# Reviewing a minibinder for an actinomycete PTS EIIB protein

A tryptophan on a loop was the most distinctive residue of the site, lying next to strands that carried several arginines and a few small aliphatic side chains. The target was a phosphotransferase system (PTS) EIIB protein from Actinomycetes, and the design was a 72-residue helical minibinder. All structures were computed, and each effect came from comparing predicted interfaces, with nothing measured.

Target sequence: MSLAQELLAAVGGRENVASLTRCWARLRFELHDTDLVDEAAVAAQDQVAIAVHQRGQYQIALRSGLLETFDELTVLLRR

Starting binder sequence: MSKAEKKAATIKAVKEIADDEDEVKLLAVMGSMAVDNEDDEEEYREIKEEARTSKDKSEKEILQKFLEIYEQ

Folding the sequences together gives this model.
Amino acid sequence: MSLAQELLAAVGGRENVASLTRCWARLRFELHDTDLVDEAAVAAQDQVAIAVHQRGQYQIALRSGLLETFDELTVLLRR
Amino acid sequence: MSKAEKKAATIKAVKEIADDEDEVKLLAVMGSMAVDNEDDEEEYREIKEEARTSKDKSEKEILQKFLEIYEQ
Repeated sequence: MSLAQELLAAVGGRENVASLTRCWARLRFELHDTDLVDEAAVAAQDQVAIAVHQRGQYQIALRSGLLETFDELTVLLRR
Repeated sequence: MSKAEKKAATIKAVKEIADDEDEVKLLAVMGSMAVDNEDDEEEYREIKEEARTSKDKSEKEILQKFLEIYEQ
């Protein structure tokens, strides 16, 4: 599975994602239910530098590949 | 300024502006990575655009401080 697919599953799947934006080196997920986040699965990804709950969002900073990951997530969320 | 000095200045600015400890950690990590990649013109342009257009006041303020550090 790609990083985008792994992260989407870890945050509870596309039905749990209310919106996704990016800023700088991070993904910003607005989630319907933050309790669904598998935080260990997110932290297990080598490309994830840090993830935090901030400002009503679950934010994931990536060491690399942000644009590719964001683009793939956008496609996955449209399905 | 050296990369170490830029990273220290970035961390200081993040601590002064961020809302809580989790934001400090997030923004410090992001700032450190940006200092390491300071020669990347595309990343620099993206940071400048976000500093102008962000609707999040604390994020905008941190990005503006980061640009001031970069341009020294």

Each mutant was built on the baseline, the best design up to that point, and compared with it. Target residues are labelled as such; all others belong to the binder.

## 1. L26N

With L26N in place, the binder was predicted to bind less well. L26, on helix 2, had rested against target V52 and Q59, whereas the mutant could not be placed on the target with confidence. Asparagine is shorter and polar, so it probably made a poor substitute for leucine against the valine. The baseline stayed.

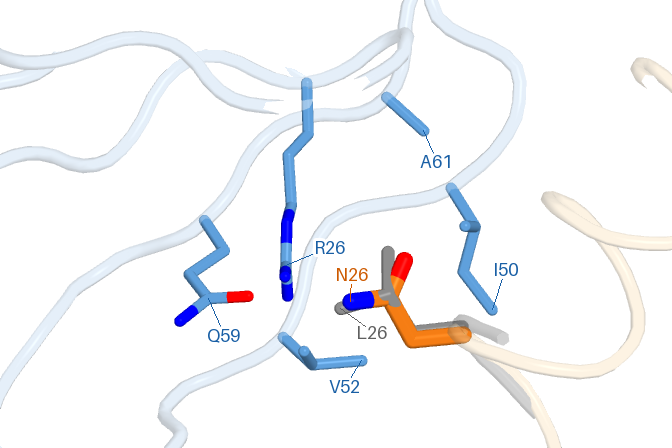
L26N overlaid on the earlier pose near target I50, V52 and Q59, with the old side chain gray, the new one orange and target residues blue. These views use one predicted model apiece and draw its polar contacts as dashes; only those that persist from model to model count as bonds in the text.

## 2. V29T

V29T moved predicted binding essentially nowhere. Both side chains touched target I50 from helix 2. Threonine has valine's branched shape with a hydroxyl in place of one methyl, which apparently sufficed for this contact. The substitution was not kept.

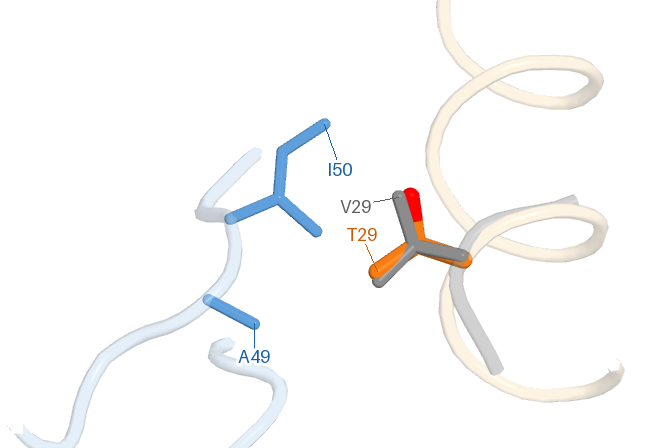
V29T beside target A49 and I50.

## 3. E23Q

As a result of E23Q, predicted affinity rose sharply. E23, on helix 2, had lain against target Q54 and formed a salt bridge with target R55. Glutamine gave up the bridge, kept the packing and added a backbone hydrogen bond with target Q54.

Elsewhere, D20 paired with target R55, M30 extended its contacts to target A25 and A61, and E59 lost its bridge to target R28. With other acidic residues available to target R55, a neutral amide may have let helix 2 settle more closely. This mutant became the baseline.

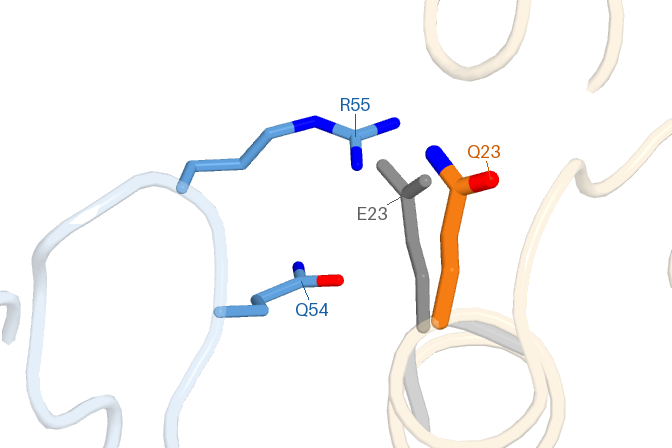
E23Q with target Q54 and R55.

## 4. L26Y

The predicted effect of L26Y was strongly unfavorable. Leucine's packing against target V52 and Q59 gave way to a model with no reliable binding arrangement. The aromatic ring was probably too bulky for the space. Together with L26N, this suggested that both size and nonpolar character mattered here. L26 was retained.

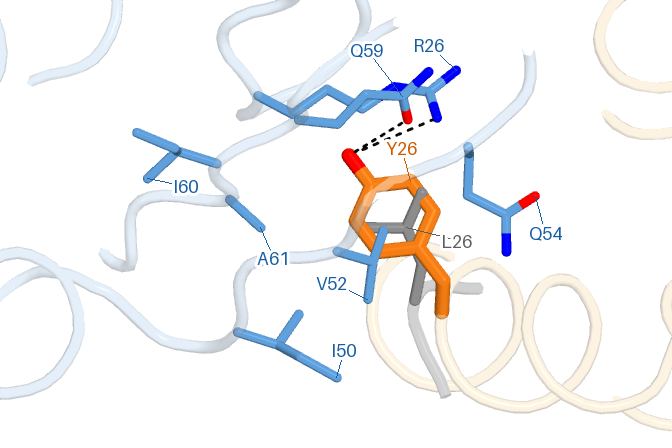
L26Y among target R26, I50, V52, Q59 and A61.

## 5. M30D, E59I and F66P

Against the baseline, M30D, E59I and F66P were predicted to make a much poorer binder. M30 had touched target W24, A25, R26 and A61. On helix 4, E59 had paired with target R26 and F66 had contacted target W24.

The mutant had no dependable docked structure. Aspartate put a charge into a packed position, isoleucine removed a salt bridge partner, and proline may have distorted helix 4. Their separate shares could not be determined, and none was carried forward.

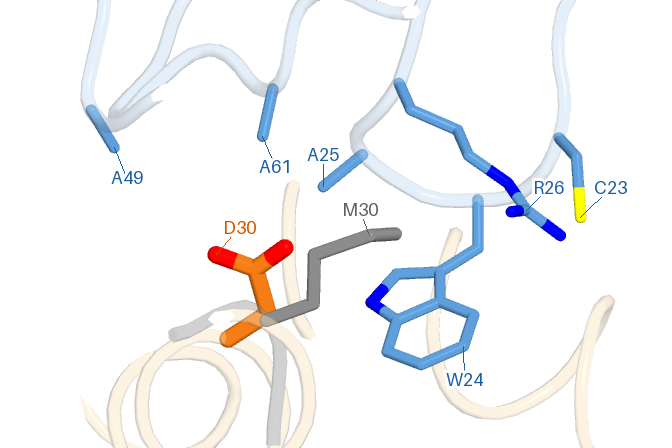
M30D overlaid on the earlier pose near target W24, A25, R26 and A61.

## 6. D22N and E43L

What D22N and E43L did was boost predicted binding substantially. On helix 2, N22 preserved the aspartate's contact with target V52 and added a hydrogen bond to the backbone of target H53. An amide can donate hydrogen bonds, which a charged carboxylate cannot.

On helix 3, L43 still lay against target W24 but gave up the glutamate's hydrogen bond to it. A nonpolar neighbor may have suited the indole ring better. Neither substitution was tested alone, so the gain belonged to the pair, and both entered the baseline.

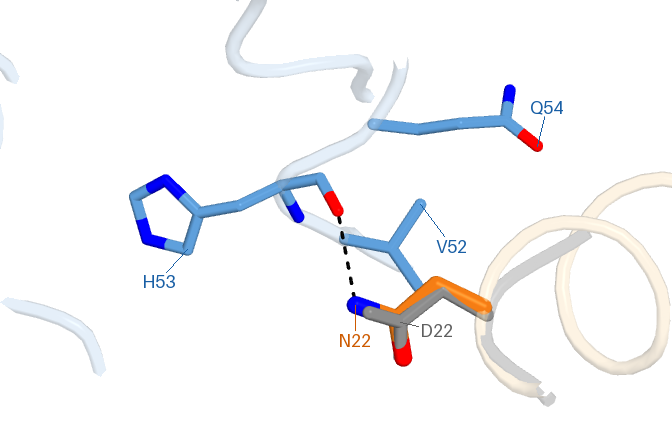
D22N alongside target V52, H53 and Q54.

## 7. D19E and V29T

Carrying D19E and V29T, the binder was expected to bind about as well as before. The longer E19 maintained the loop's salt bridge with target R55, while T29 touched target A49 as well as I50. Both positions appeared to tolerate conservative changes, but the added contact brought no evident benefit. The baseline was unchanged.

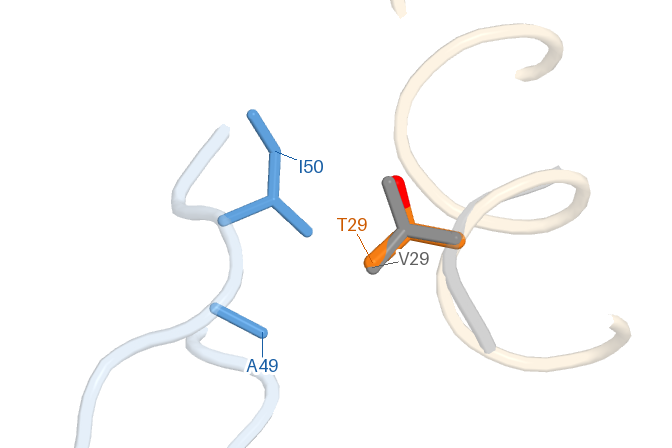
V29T next to target A49 and I50.

## 8. E59D

E59D pushed predicted binding steeply downward. Aspartate still formed the salt bridge with target R26, and the model even gained contacts to target R55, through a hydrogen bond from Q23 and packing by D56. The contacts therefore did not explain the loss. The shorter side chain may have held the bridge in a less favorable geometry. E59 stayed.

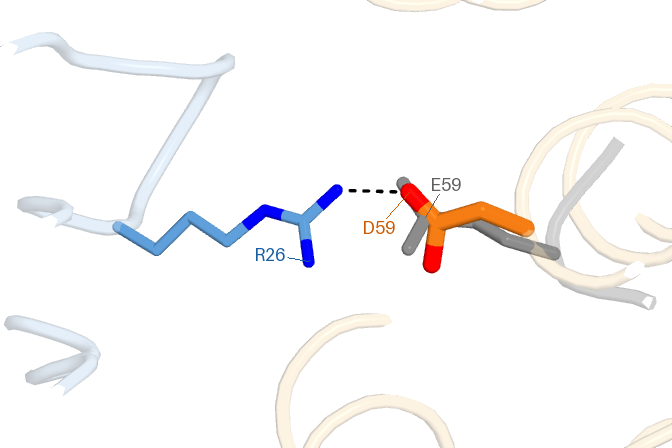
E59D and target R26.

## 9. A34R

With A34R, much of the predicted affinity was lost. A34, on helix 2, had only grazed target W24, and the mutant produced no trustworthy complex. A long, charged arginine may have crowded the tryptophan's loop, which would mean that a faint contact did not imply spare room. The substitution was dropped.

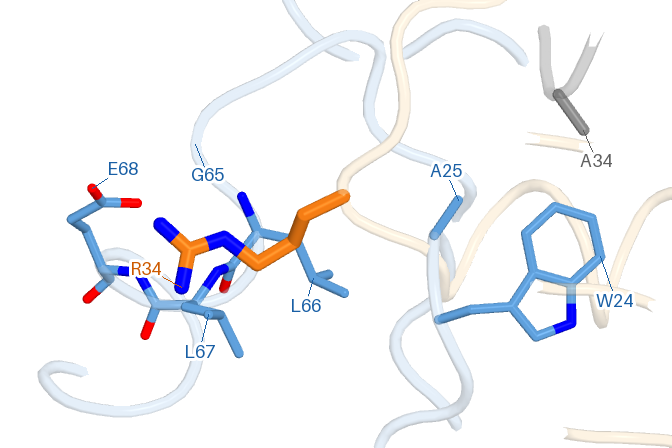
A34R overlaid on the earlier pose near target W24, A25, L66 and L67.

## 10. K55D

The modelled effect of K55D on binding was roughly null. This loop position made no persistent contact with the target as either lysine or aspartate. Reversing its charge evidently mattered little, despite the target's arginines. The baseline kept its lysine.

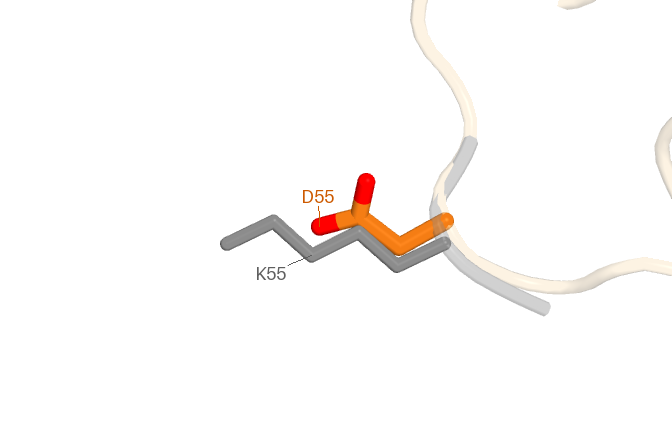
K55D, with no target residue close enough to be drawn.

## 11. L26A, G31I and E46W

Compared with the baseline, L26A, G31I and E46W left a far weaker predicted binder. L26 had covered target V52 and Q59, and G31 on helix 2 had just brushed target W24. E46, on helix 3, had both contacted that tryptophan and paired with target R22.

The mutant's placement was uncertain. Alanine removed most of the leucine's packing surface, tryptophan removed a charge, and added bulk at positions 31 and 46 may have caused crowding. No single cause was isolated, and all were discarded.

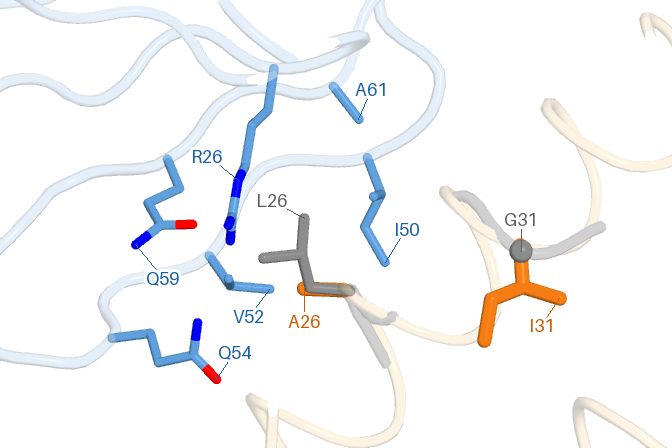
L26A and G31I overlaid on the earlier pose, with target R26, I50, V52 and Q59.

## 12. L26Y, E46Q and E50H

With L26Y, E46Q and E50H in place, the binder was predicted to bind far worse, and no convincing pose emerged. Besides replacing the leucine against target V52 and Q59, the mutant neutralized acidic residues on helix 3. E46 had paired with target R22, while E50 had paired with target R28 and touched target C23.

L26Y had already been very damaging alone, so this result said little about the glutamates. The baseline held.

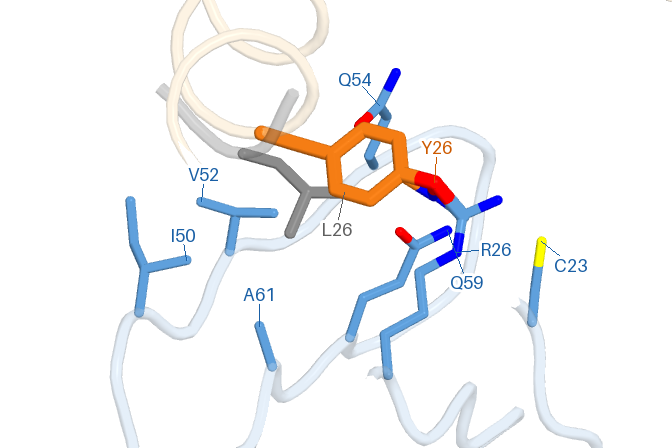
L26Y near target R26, I50, V52 and Q59.

## 13. D20N, N22R and V29M

D20N, N22R and V29M together drove predicted binding far downward. D20 had paired with target R55, N22 had engaged target V52 and the H53 backbone, and V29 had touched target I50. The mutant could not be docked reliably.

Removing an acid and adding an arginine plausibly worked against this arginine-rich surface, and methionine may have been too long. These explanations could not be separated, and none of the substitutions was kept.

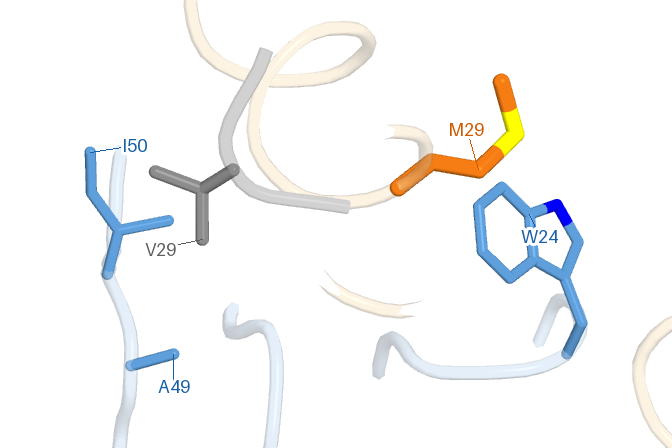
V29M overlaid on the earlier pose near target W24, A49 and I50.

## 14. E59S

E59S caused a large loss of predicted affinity. Serine had neither the charge nor the reach for glutamate's salt bridge with target R26, and the model gave no assured binding mode. Since aspartate had also fared badly, the position seemed to need glutamate's length, with charge alone being insufficient. E59 remained.

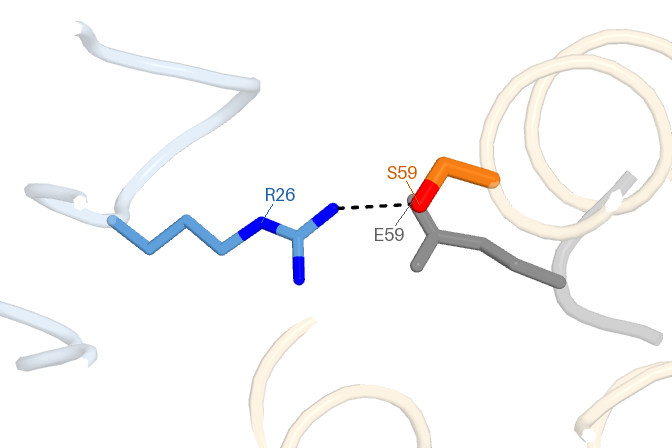
E59S facing target R26.

## 15. L43D

The computed effect of L43D was heavily unfavorable. Leucine had packed against target W24, but with aspartate the complex was no longer confidently modelled. A short carboxylate probably covered the indole poorly and was costly to shield from water. This fitted the earlier gain when leucine replaced glutamate, although that had come alongside D22N. L43 was retained.

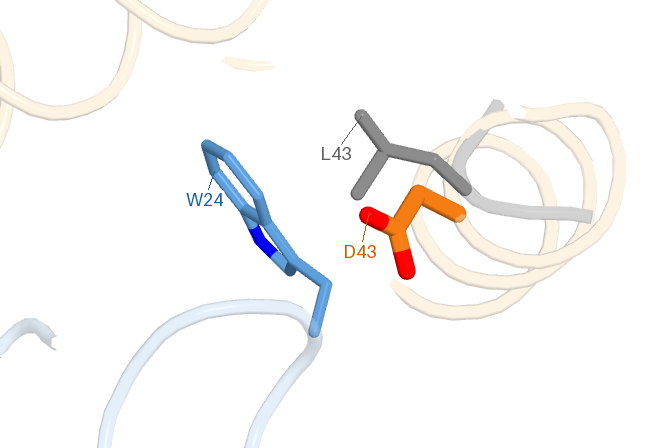
L43D overlaid on the earlier pose beside target W24.

## 16. G31L, K55D and Y70Q

Against the baseline, G31L, K55D and Y70Q were predicted to give a better binder. L31 packed against target W24, which glycine had scarcely reached. Positions 55 and 70 had no lasting target contact before or after. V29 gained target A49, and M33 gained target A49 and R63, while L63 and F66 lost contact with target W24.

Leucine's coverage of the ring was the likeliest explanation, especially as K55D alone had changed little. It was not isolated, however, and Y70Q could have acted indirectly. All three substitutions were carried forward.

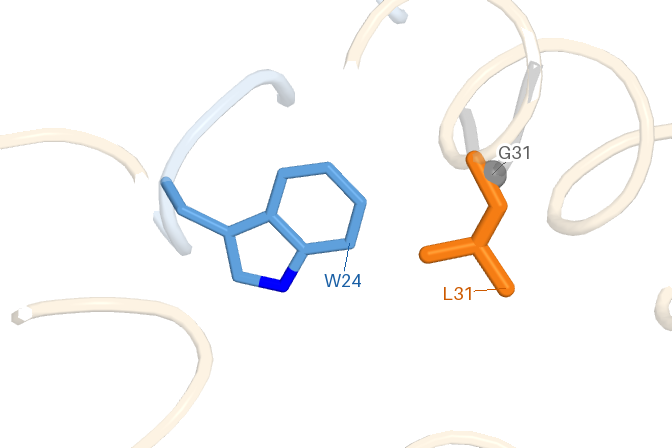
G31L with target W24.

## What the predictions favored

The mutant from trial 16 was the best overall, with a confidently modelled interface and far better predicted binding than the start. It carried D22N, E23Q, G31L, E43L, K55D and Y70Q.

Final binder sequence: MSKAEKKAATIKAVKEIADDENQVKLLAVMLSMAVDNEDDEELYREIKEEARTSDDKSEKEILQKFLEIQEQ

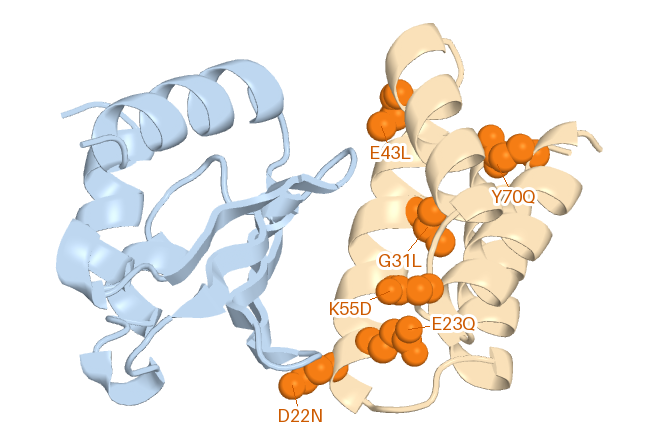
The final complex, with the target pale blue, the binder pale orange and side chains that differ from the start shown as orange spheres.

The predictions favored a largely nonpolar enclosure for target W24, built from M30, L31, L43 and I47 and joined by E46 and E50. Along the target's strands, they favored leucine at position 26 against target V52 and Q59, valine or threonine at 29 against target I50, and neutral amides at 22 and 23 for hydrogen bonds with target H53 and Q54. M33 added packing against target A49, L62 and R63.

Acidic side chains met the arginines: D19, D20 and D56 at target R55, E46 at target R22, and E59 at target R26. Of these, E59 had the clearest support from single substitutions. The changes to avoid, according to the models, were shortening E59, putting asparagine or tyrosine at 26, and placing arginine at 34 or aspartate at 43 beside the target's tryptophan.